# Editing a minibinder against a DUF6922 protein

The target is a bacterial DUF6922 domain-containing protein.

Target sequence: MYKKFILKKIMKPILNKVLFWDIDYQSVDYEKHARFVIQRVLTRGNLEDWKELKRYYGKIKIKKEVIKIRYLDKKTLNFCIHFFNIKKEKFRCYNIEPSIRKLWNY

Starting binder: MKLTKKEKEALANAFFQKYKELGGSVSEAAKRASIDAATRYAKENFGDDKFDDEEDKEELYDEFMRDVN

In silico complex, binder last:
Amino acid sequence: MYKKFILKKIMKPILNKVLFWDIDYQSVDYEKHARFVIQRVLTRGNLEDWKELKRYYGKIKIKKEVIKIRYLDKKTLNFCIHFFNIKKEKFRCYNIEPSIRKLWNY
Amino acid sequence: MKLTKKEKEALANAFFQKYKELGGSVSEAAKRASIDAATRYAKENFGDDKFDDEEDKEELYDEFMRDVN
Repeated sequence: MYKKFILKKIMKPILNKVLFWDIDYQSVDYEKHARFVIQRVLTRGNLEDWKELKRYYGKIKIKKEVIKIRYLDKKTLNFCIHFFNIKKEKFRCYNIEPSIRKLWNY
Repeated sequence: MKLTKKEKEALANAFFQKYKELGGSVSEAAKRASIDAATRYAKENFGDDKFDDEEDKEELYDEFMRDVN
């Protein structure tokens, strides 16, 4: 294993603190809360946040996580579909959004 | 290009927001729309003559595309 991969893994992402205004920024566990961090950067991050996200997680892990996110707004979902080349039917957030069965269960 | 580092970062973010709005499209129409959005941003925030050269616009867009991918 190349030393650069080990160093990349050790260094925490340097993300805009504004993305985490509602929690303690220092308490974010980037391994345990990866999906939450990915969602925040995708919806509200700037280009530098996006570059940090790719550096820390890698595009493969980000691609695997985005399909598991429960809620993405339409703009962000559309971006993920095209950027990662994933069909919308693969996304949890698309499949959870209003289904006739969910509406009828009330 | 007369742009400061901070101004280049702001323009890169204008590209990024438009790129996401357009669904990550790389068509020539989407590229032009992104450049136009960044040009408007520059006029509103930096002045009319800071980002007006088409070669500079294409160069900065290409740099942004390398960064986003």

All structures and binding outcomes here are computer predictions, not measurements.

## Round 1: F16V, K20D

Q: Is a binder with F16V and K20D predicted to hold the target as well as before?

A: No, far less well, so the starting binder remains the parent, the best design so far. No reliable pose emerges. Valine shrinks a side chain that rested on target N46, L47 and W50, while aspartate brings charge close to target F79.

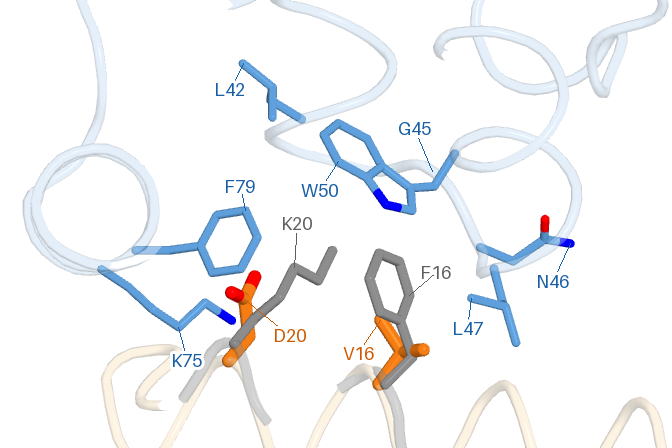
F16V and K20D overlaid on the parent's pose near target L47, W50 and F79, with old side chains gray, new ones orange and target residues blue. Dashes in these pictures mark polar contacts in a single prediction; a bond that most other predictions lack is treated as absent in the text.

## Round 2: K20Y, G23F, V68L

Q: Will these edits strengthen predicted engagement?

A: No, they weaken it, and the parent stays. Binder Y20 and F23 reach target K75, but L68 trades target L47 for F83, and binder D67 also leaves L47. Binder E9 now sits near the like-charged target E48.

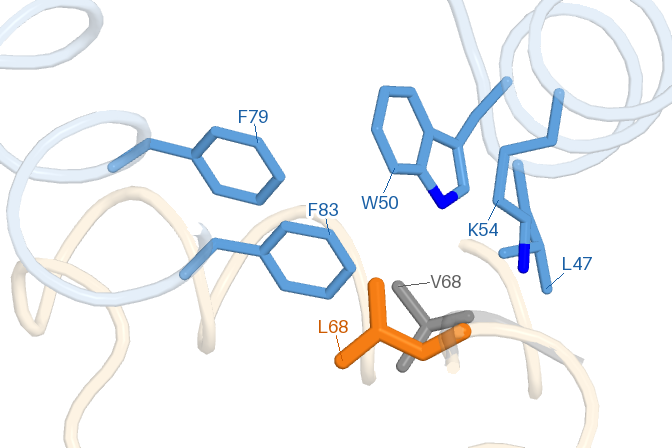
V68L beside target L47, W50 and F83.

## Round 3: N13L, K20Y, N69Q

Q: Before I order this variant, is binding expected to suffer?

A: Yes, badly, and the edits are dropped. The complex is too uncertain to interpret. Leucine cannot supply a side-chain hydrogen bond to the target L47 backbone, which binder N13 engaged, but that is only one possible cause.

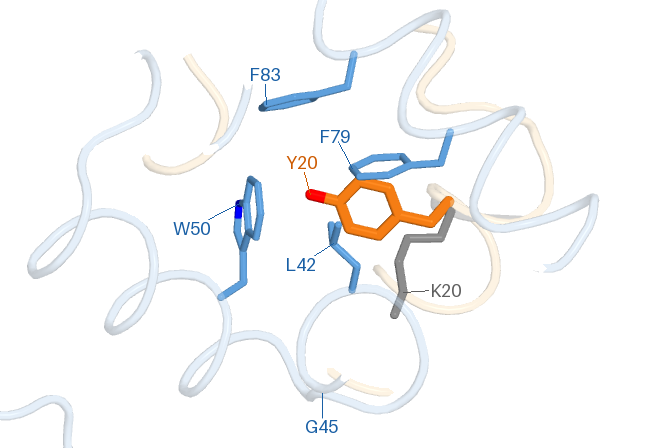
K20Y overlaid on the parent's pose near target G45 and F79.

## Round 4: N13M, K20M, V68E

Q: Would swapping these in be a predicted upgrade?

A: No, a steep downgrade, with no dependable pose, so the parent stands. The methionines replace binder residues that hydrogen-bonded to the target backbone at L47 and G45. Glutamate puts charge where valine met the greasy target L47.

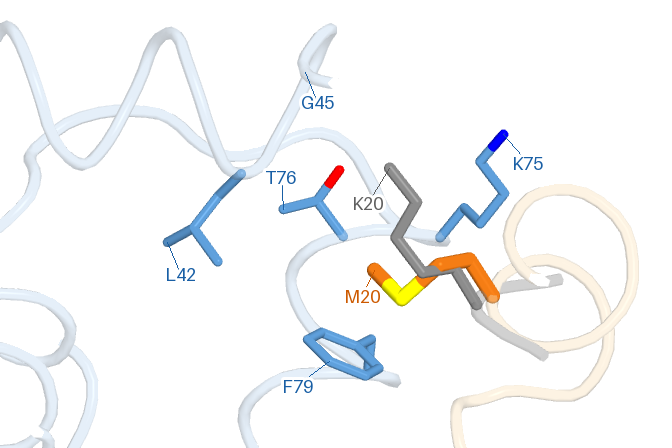
K20M overlaid on the parent's pose near target G45, K75 and F79.

## Round 5: A12L, N13H, V68T

Q: What happens to modelled binding with these edits?

A: It gets much weaker, and none is kept. The binder's placement is unclear. All three positions bordered target L47, so extra bulk at 12 and 13 or polarity at 68 may disturb that fit.

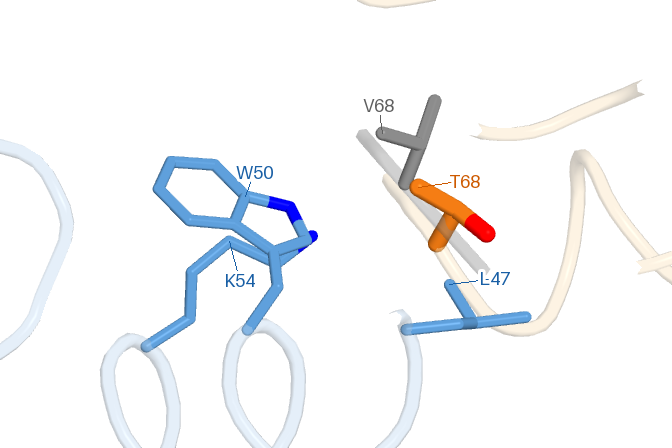
V68T beside target L47, W50 and K54.

## Round 6: Y19R, G23A

Q: Is this variant expected to hold on as well as the parent?

A: No, far less well, and it is set aside without a trustworthy pose. Binder Y19 lay against target F79 and F83, a nonpolar patch that plausibly suits a ring better than charged arginine.

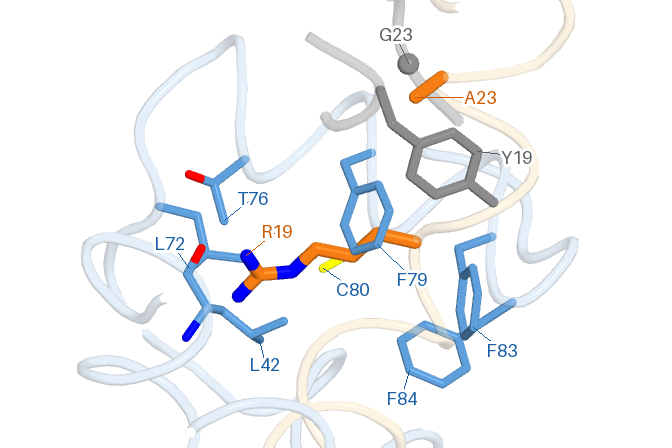
Y19R and G23A overlaid on the parent's pose near target F79 and F83.

## Round 7: E21V, G24K, V68A

Q: Will these edits let the modelled binder engage more strongly?

A: No, less strongly, so the parent remains. Binder V21 and K24 only graze the target, and the short A68 no longer reaches target L47. Binder K20 loses its bond to target G45 and approaches the like-charged K75.

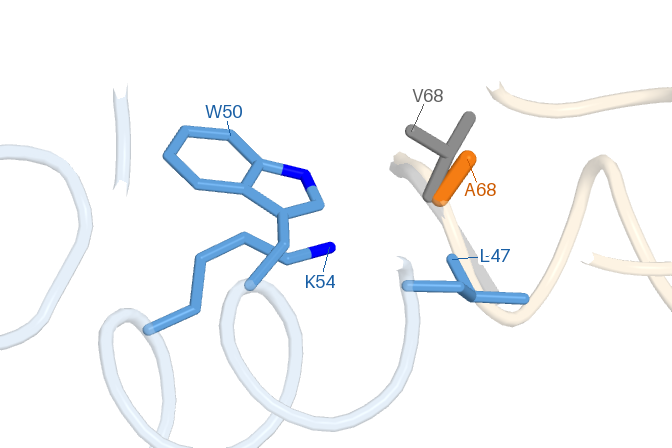
V68A beside target L47, W50 and K54.

## Round 8: A12N, G23F, D67N

Q: Before these go on the order sheet, do they hurt predicted binding?

A: Yes, binding suffers, and they are discarded. Binder N12 gains packing on target L47, and F23 on target K75, N78 and H82. However, neutral N67 forfeits the salt bridge to target K51, which may outweigh those gains.

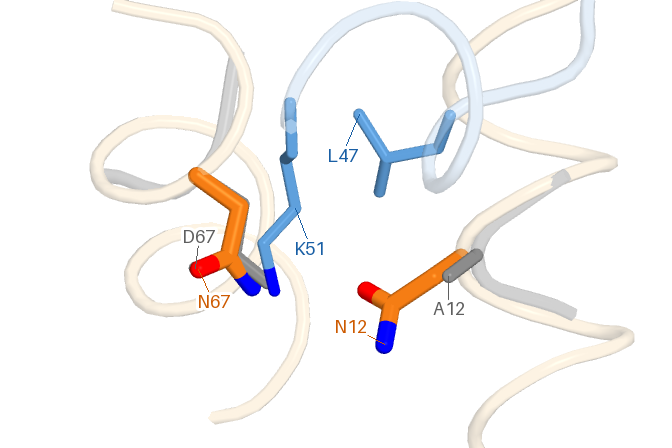
D67N and A12N beside target L47 and K51.

## Round 9: F16W, S34M, N69S

Q: Suppose someone swaps these in. Is that a computed upgrade?

A: Yes, and this variant becomes the parent. Binder W16 keeps phenylalanine's contacts, reaches target F79 and hydrogen-bonds to the target G45 backbone. That may offset binder S69 losing target K59, and binder D67 and V68 leaving L47. Binder M34 makes no consistent target contact.

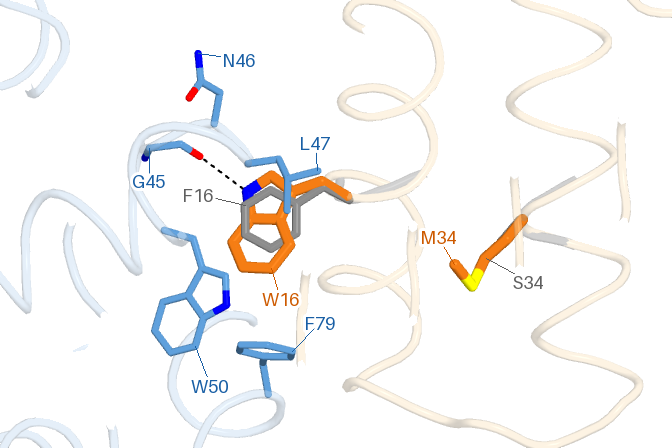
F16W and S34M, with target G45, W50 and F79.

## Round 10: K20L, S69N

Q: What do these edits do to predicted binding?

A: It improves, and both carry forward. Binder L20 covers target F79 as lysine did, without the charge. The backbone of binder N69 bonds to target K59 in place of K54, and binder G23 regains its bond to target H82. Binder W16 and Y19 lose target F79 and F83 respectively, so the contacts explain the gain only partly.

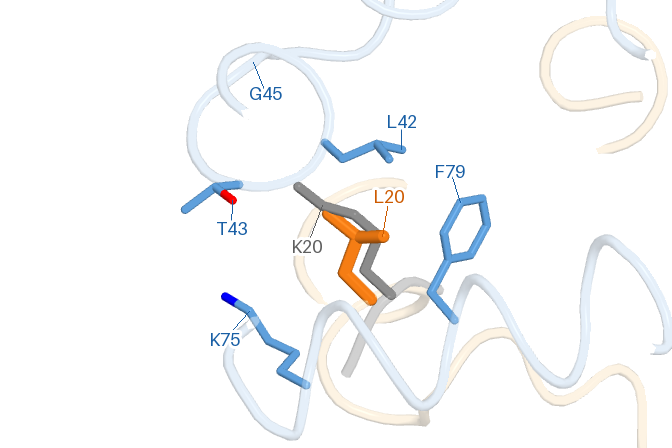
K20L beside target G45, K75 and F79.

## Round 11: W16F, G23A, G24A

Q: Is this variant predicted to hold on as well as before?

A: Yes, and even better, making it the parent. Binder F16 gives up the bond to target G45, but A23 now nestles against target N78 and H82, and A24 against F79, H82 and F83. Binder Y19 regains target F83, and V68 shifts from F83 back to L47. The methyl groups probably fill space that glycine left empty. Since G23A also featured in round 6, Y19R looks the likelier problem there.

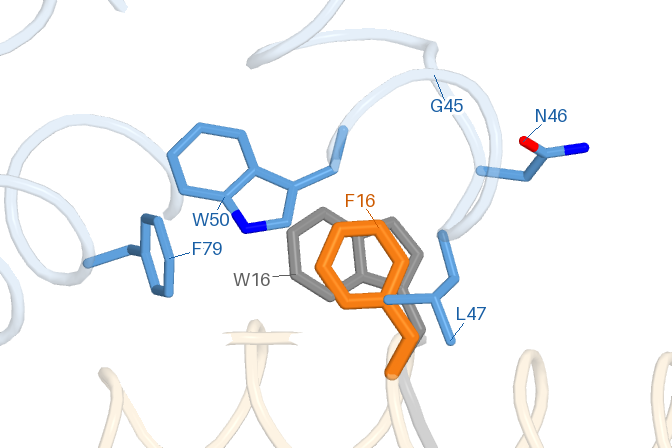
W16F beside target N46, L47 and W50.

## Round 12: E9K, L20K

Q: Will this pair strengthen computed engagement?

A: No, it is about as strong, so the parent stays. Binder K9 replaces a like-charge pairing with packing on target E48. Binder K20 bonds to the target G45 backbone and still touches F79. These favorable-looking contacts bring no clear gain.

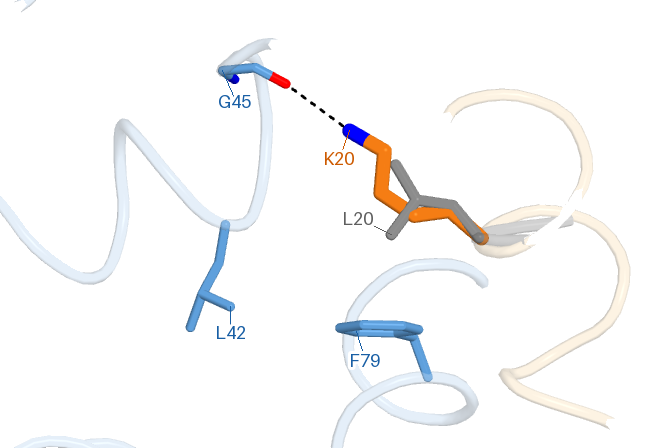
L20K beside target L42, G45 and F79.

## Round 13: A12F, L20D, A23L

Q: Before I order these, are they expected to hurt binding?

A: Yes, severely, and they are left out. No convincing pose forms. Aspartate again replaces a side chain that covered target F79, while larger residues at binder 12 and 23 may crowd target L47 and H82.

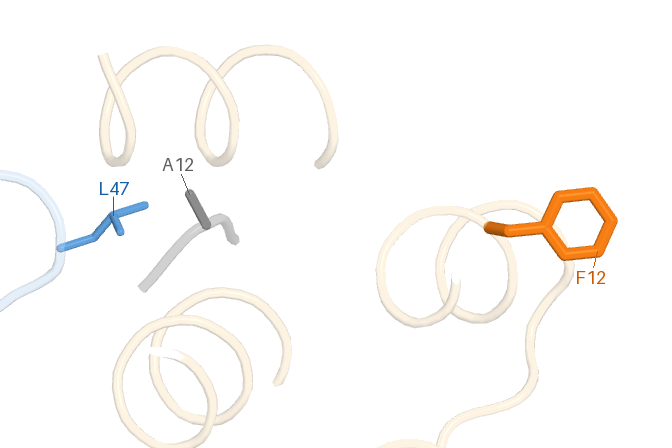
A12F overlaid on the parent's pose beside target L47.

## Round 14: E9K, N13D, L20K

Q: Would this combination be a modelled upgrade?

A: No, more of a wash, and the parent stands. Binder K9 and K20 repeat their round 12 contacts, so this comparison singles out N13D as tolerated. Aspartate, shaped like asparagine, keeps the bond to the target L47 backbone and also touches target N46.

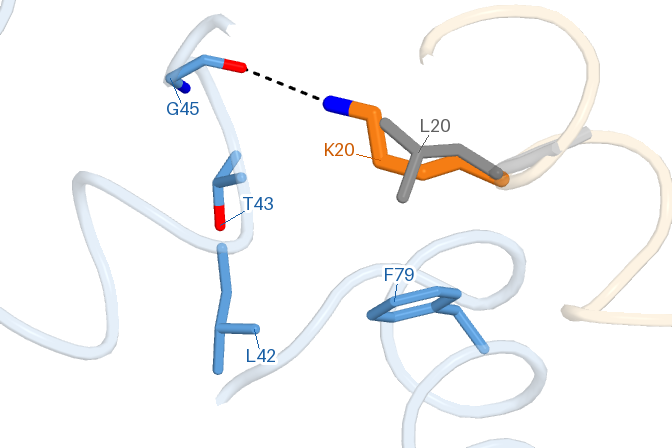
L20K beside target T43, G45 and F79.

## Round 15: F16N, Y19M, L20I

Q: What happens to expected binding if we go with these?

A: It falls sharply, and the parent is retained. The pose is unresolved. The binder loses both the ring facing target L47 and W50 and the ring facing F79 and F83, probably stripping away much of its nonpolar packing.

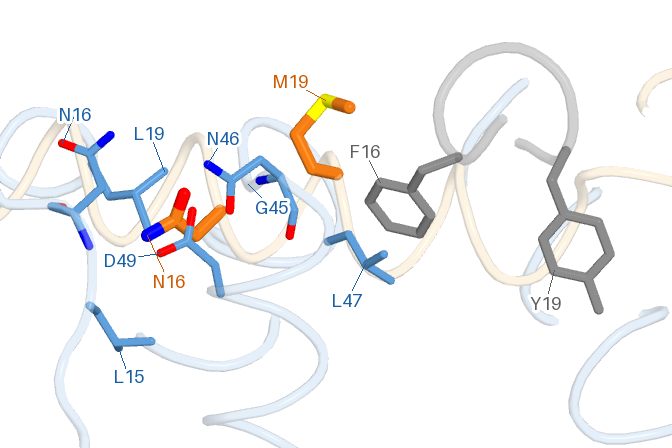
F16N and Y19M overlaid on the parent's pose near target G45, N46 and L47.

## Round 16: L20Y, V68L, N69Q

Q: Does this variant hold on as well in the prediction?

A: No, far less well, so nothing carries forward. Binder Y20 adds hydrogen bonds to target L42 and T76, yet binder L68 loses target L47, Q69 loses K59, and F16 loses W50. The new bonds apparently cannot compensate.

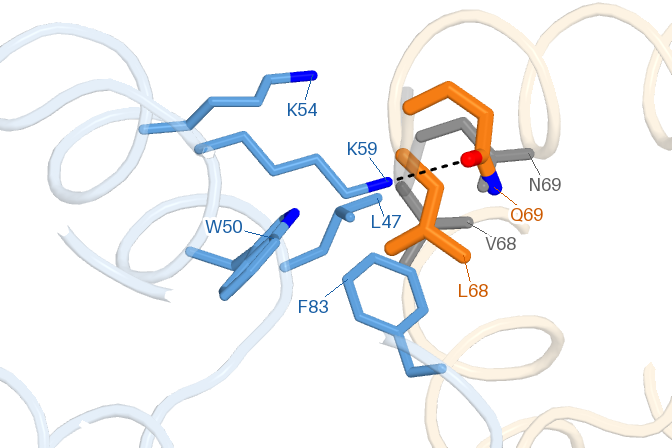
V68L and N69Q beside target L47, K54 and K59.

## Round 17: A24I, V68W

Q: Will this pair let the binder engage more strongly in the model?

A: No, far less strongly, and the parent stays. No credible pose appears. Both edits add bulk where smaller side chains already fit, binder A24 against target F79, H82 and F83, and V68 against L47. Crowding is plausible at either site.

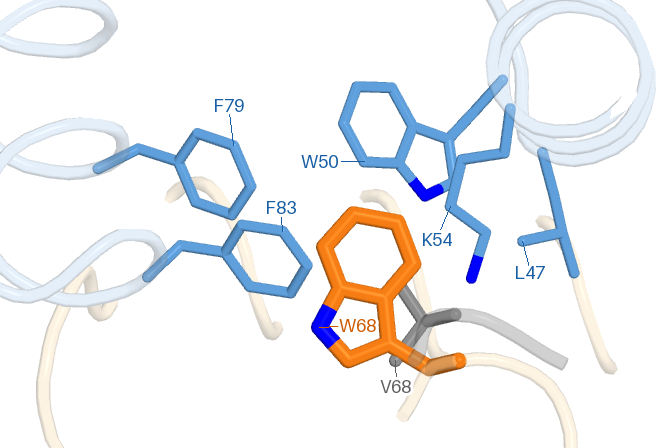
V68W beside target L47, W50 and F83.

## Round 18: A23F, D67Q, V68L

Q: Before these are ordered, do they harm predicted binding?

A: Yes, greatly, and they are dropped. The docking is uncertain. Glutamine lacks the charge to form a salt bridge with target K51, and binder F23 and L68 have each appeared only in weaker variants.

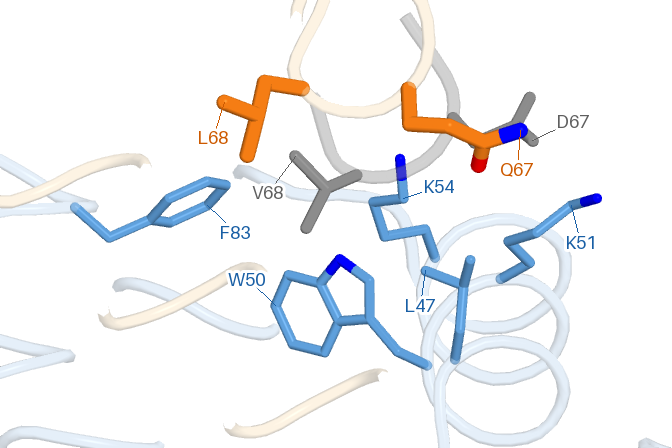
D67Q and V68L overlaid on the parent's pose near target L47, K51 and K54.

## Round 19: F16L, D67E, N69S

Q: Suppose these are swapped in. Is an upgrade expected?

A: No, a downgrade, and the parent remains. Binder L16 keeps target N46 and L47 but misses W50. Binder E67 preserves the salt bridge to target K51 while losing its packing there, and S69 loses target K59.

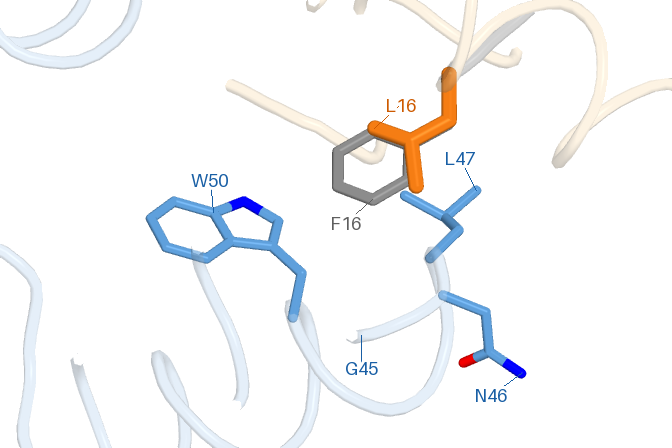
F16L beside target N46, L47 and W50.

## What the target wants

The best design comes from round 11. It carries K20L, G23A, G24A and S34M, and is predicted to bind far better than the start, in a confidently modelled complex.

Final binder: MKLTKKEKEALANAFFQKYLELAASVSEAAKRAMIDAATRYAKENFGDDKFDDEEDKEELYDEFMRDVN

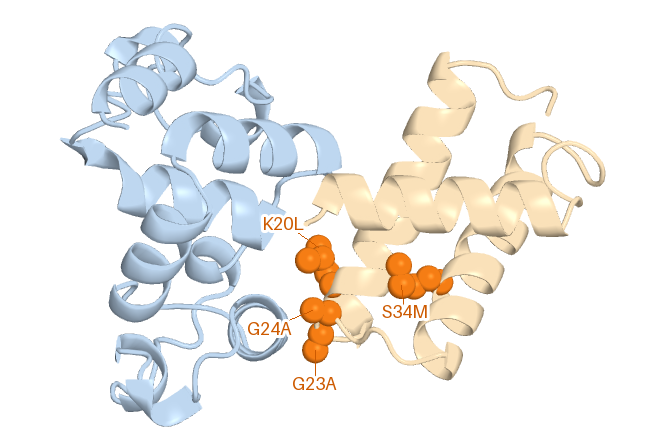
The final complex, with the target pale blue, the binder pale orange and side chains that differ from the start as orange spheres.

Most edits came in groups, so individual preferences are inferences. On the binder's first helix, the predictions favor asparagine or aspartate at 13 to bond with the target L47 backbone, and phenylalanine or tryptophan at 16 to span target N46, L47 and W50. They favor tyrosine at 19 against target F79 and F83, and leucine or lysine at 20 over F79. In the following loop, alanines at 23 and 24 suit the surface around target H82.

Near the binder's C-terminus, the predictions favor keeping F64 and V68 against target L47, D67 paired with target K51, and N69 with its backbone bonded to target K54 and K59.

They disfavor losing the rings at binder 16 and 19, placing aspartate or tyrosine at 20, neutralizing 67, replacing V68, and adding large side chains at 12, 23 or 24.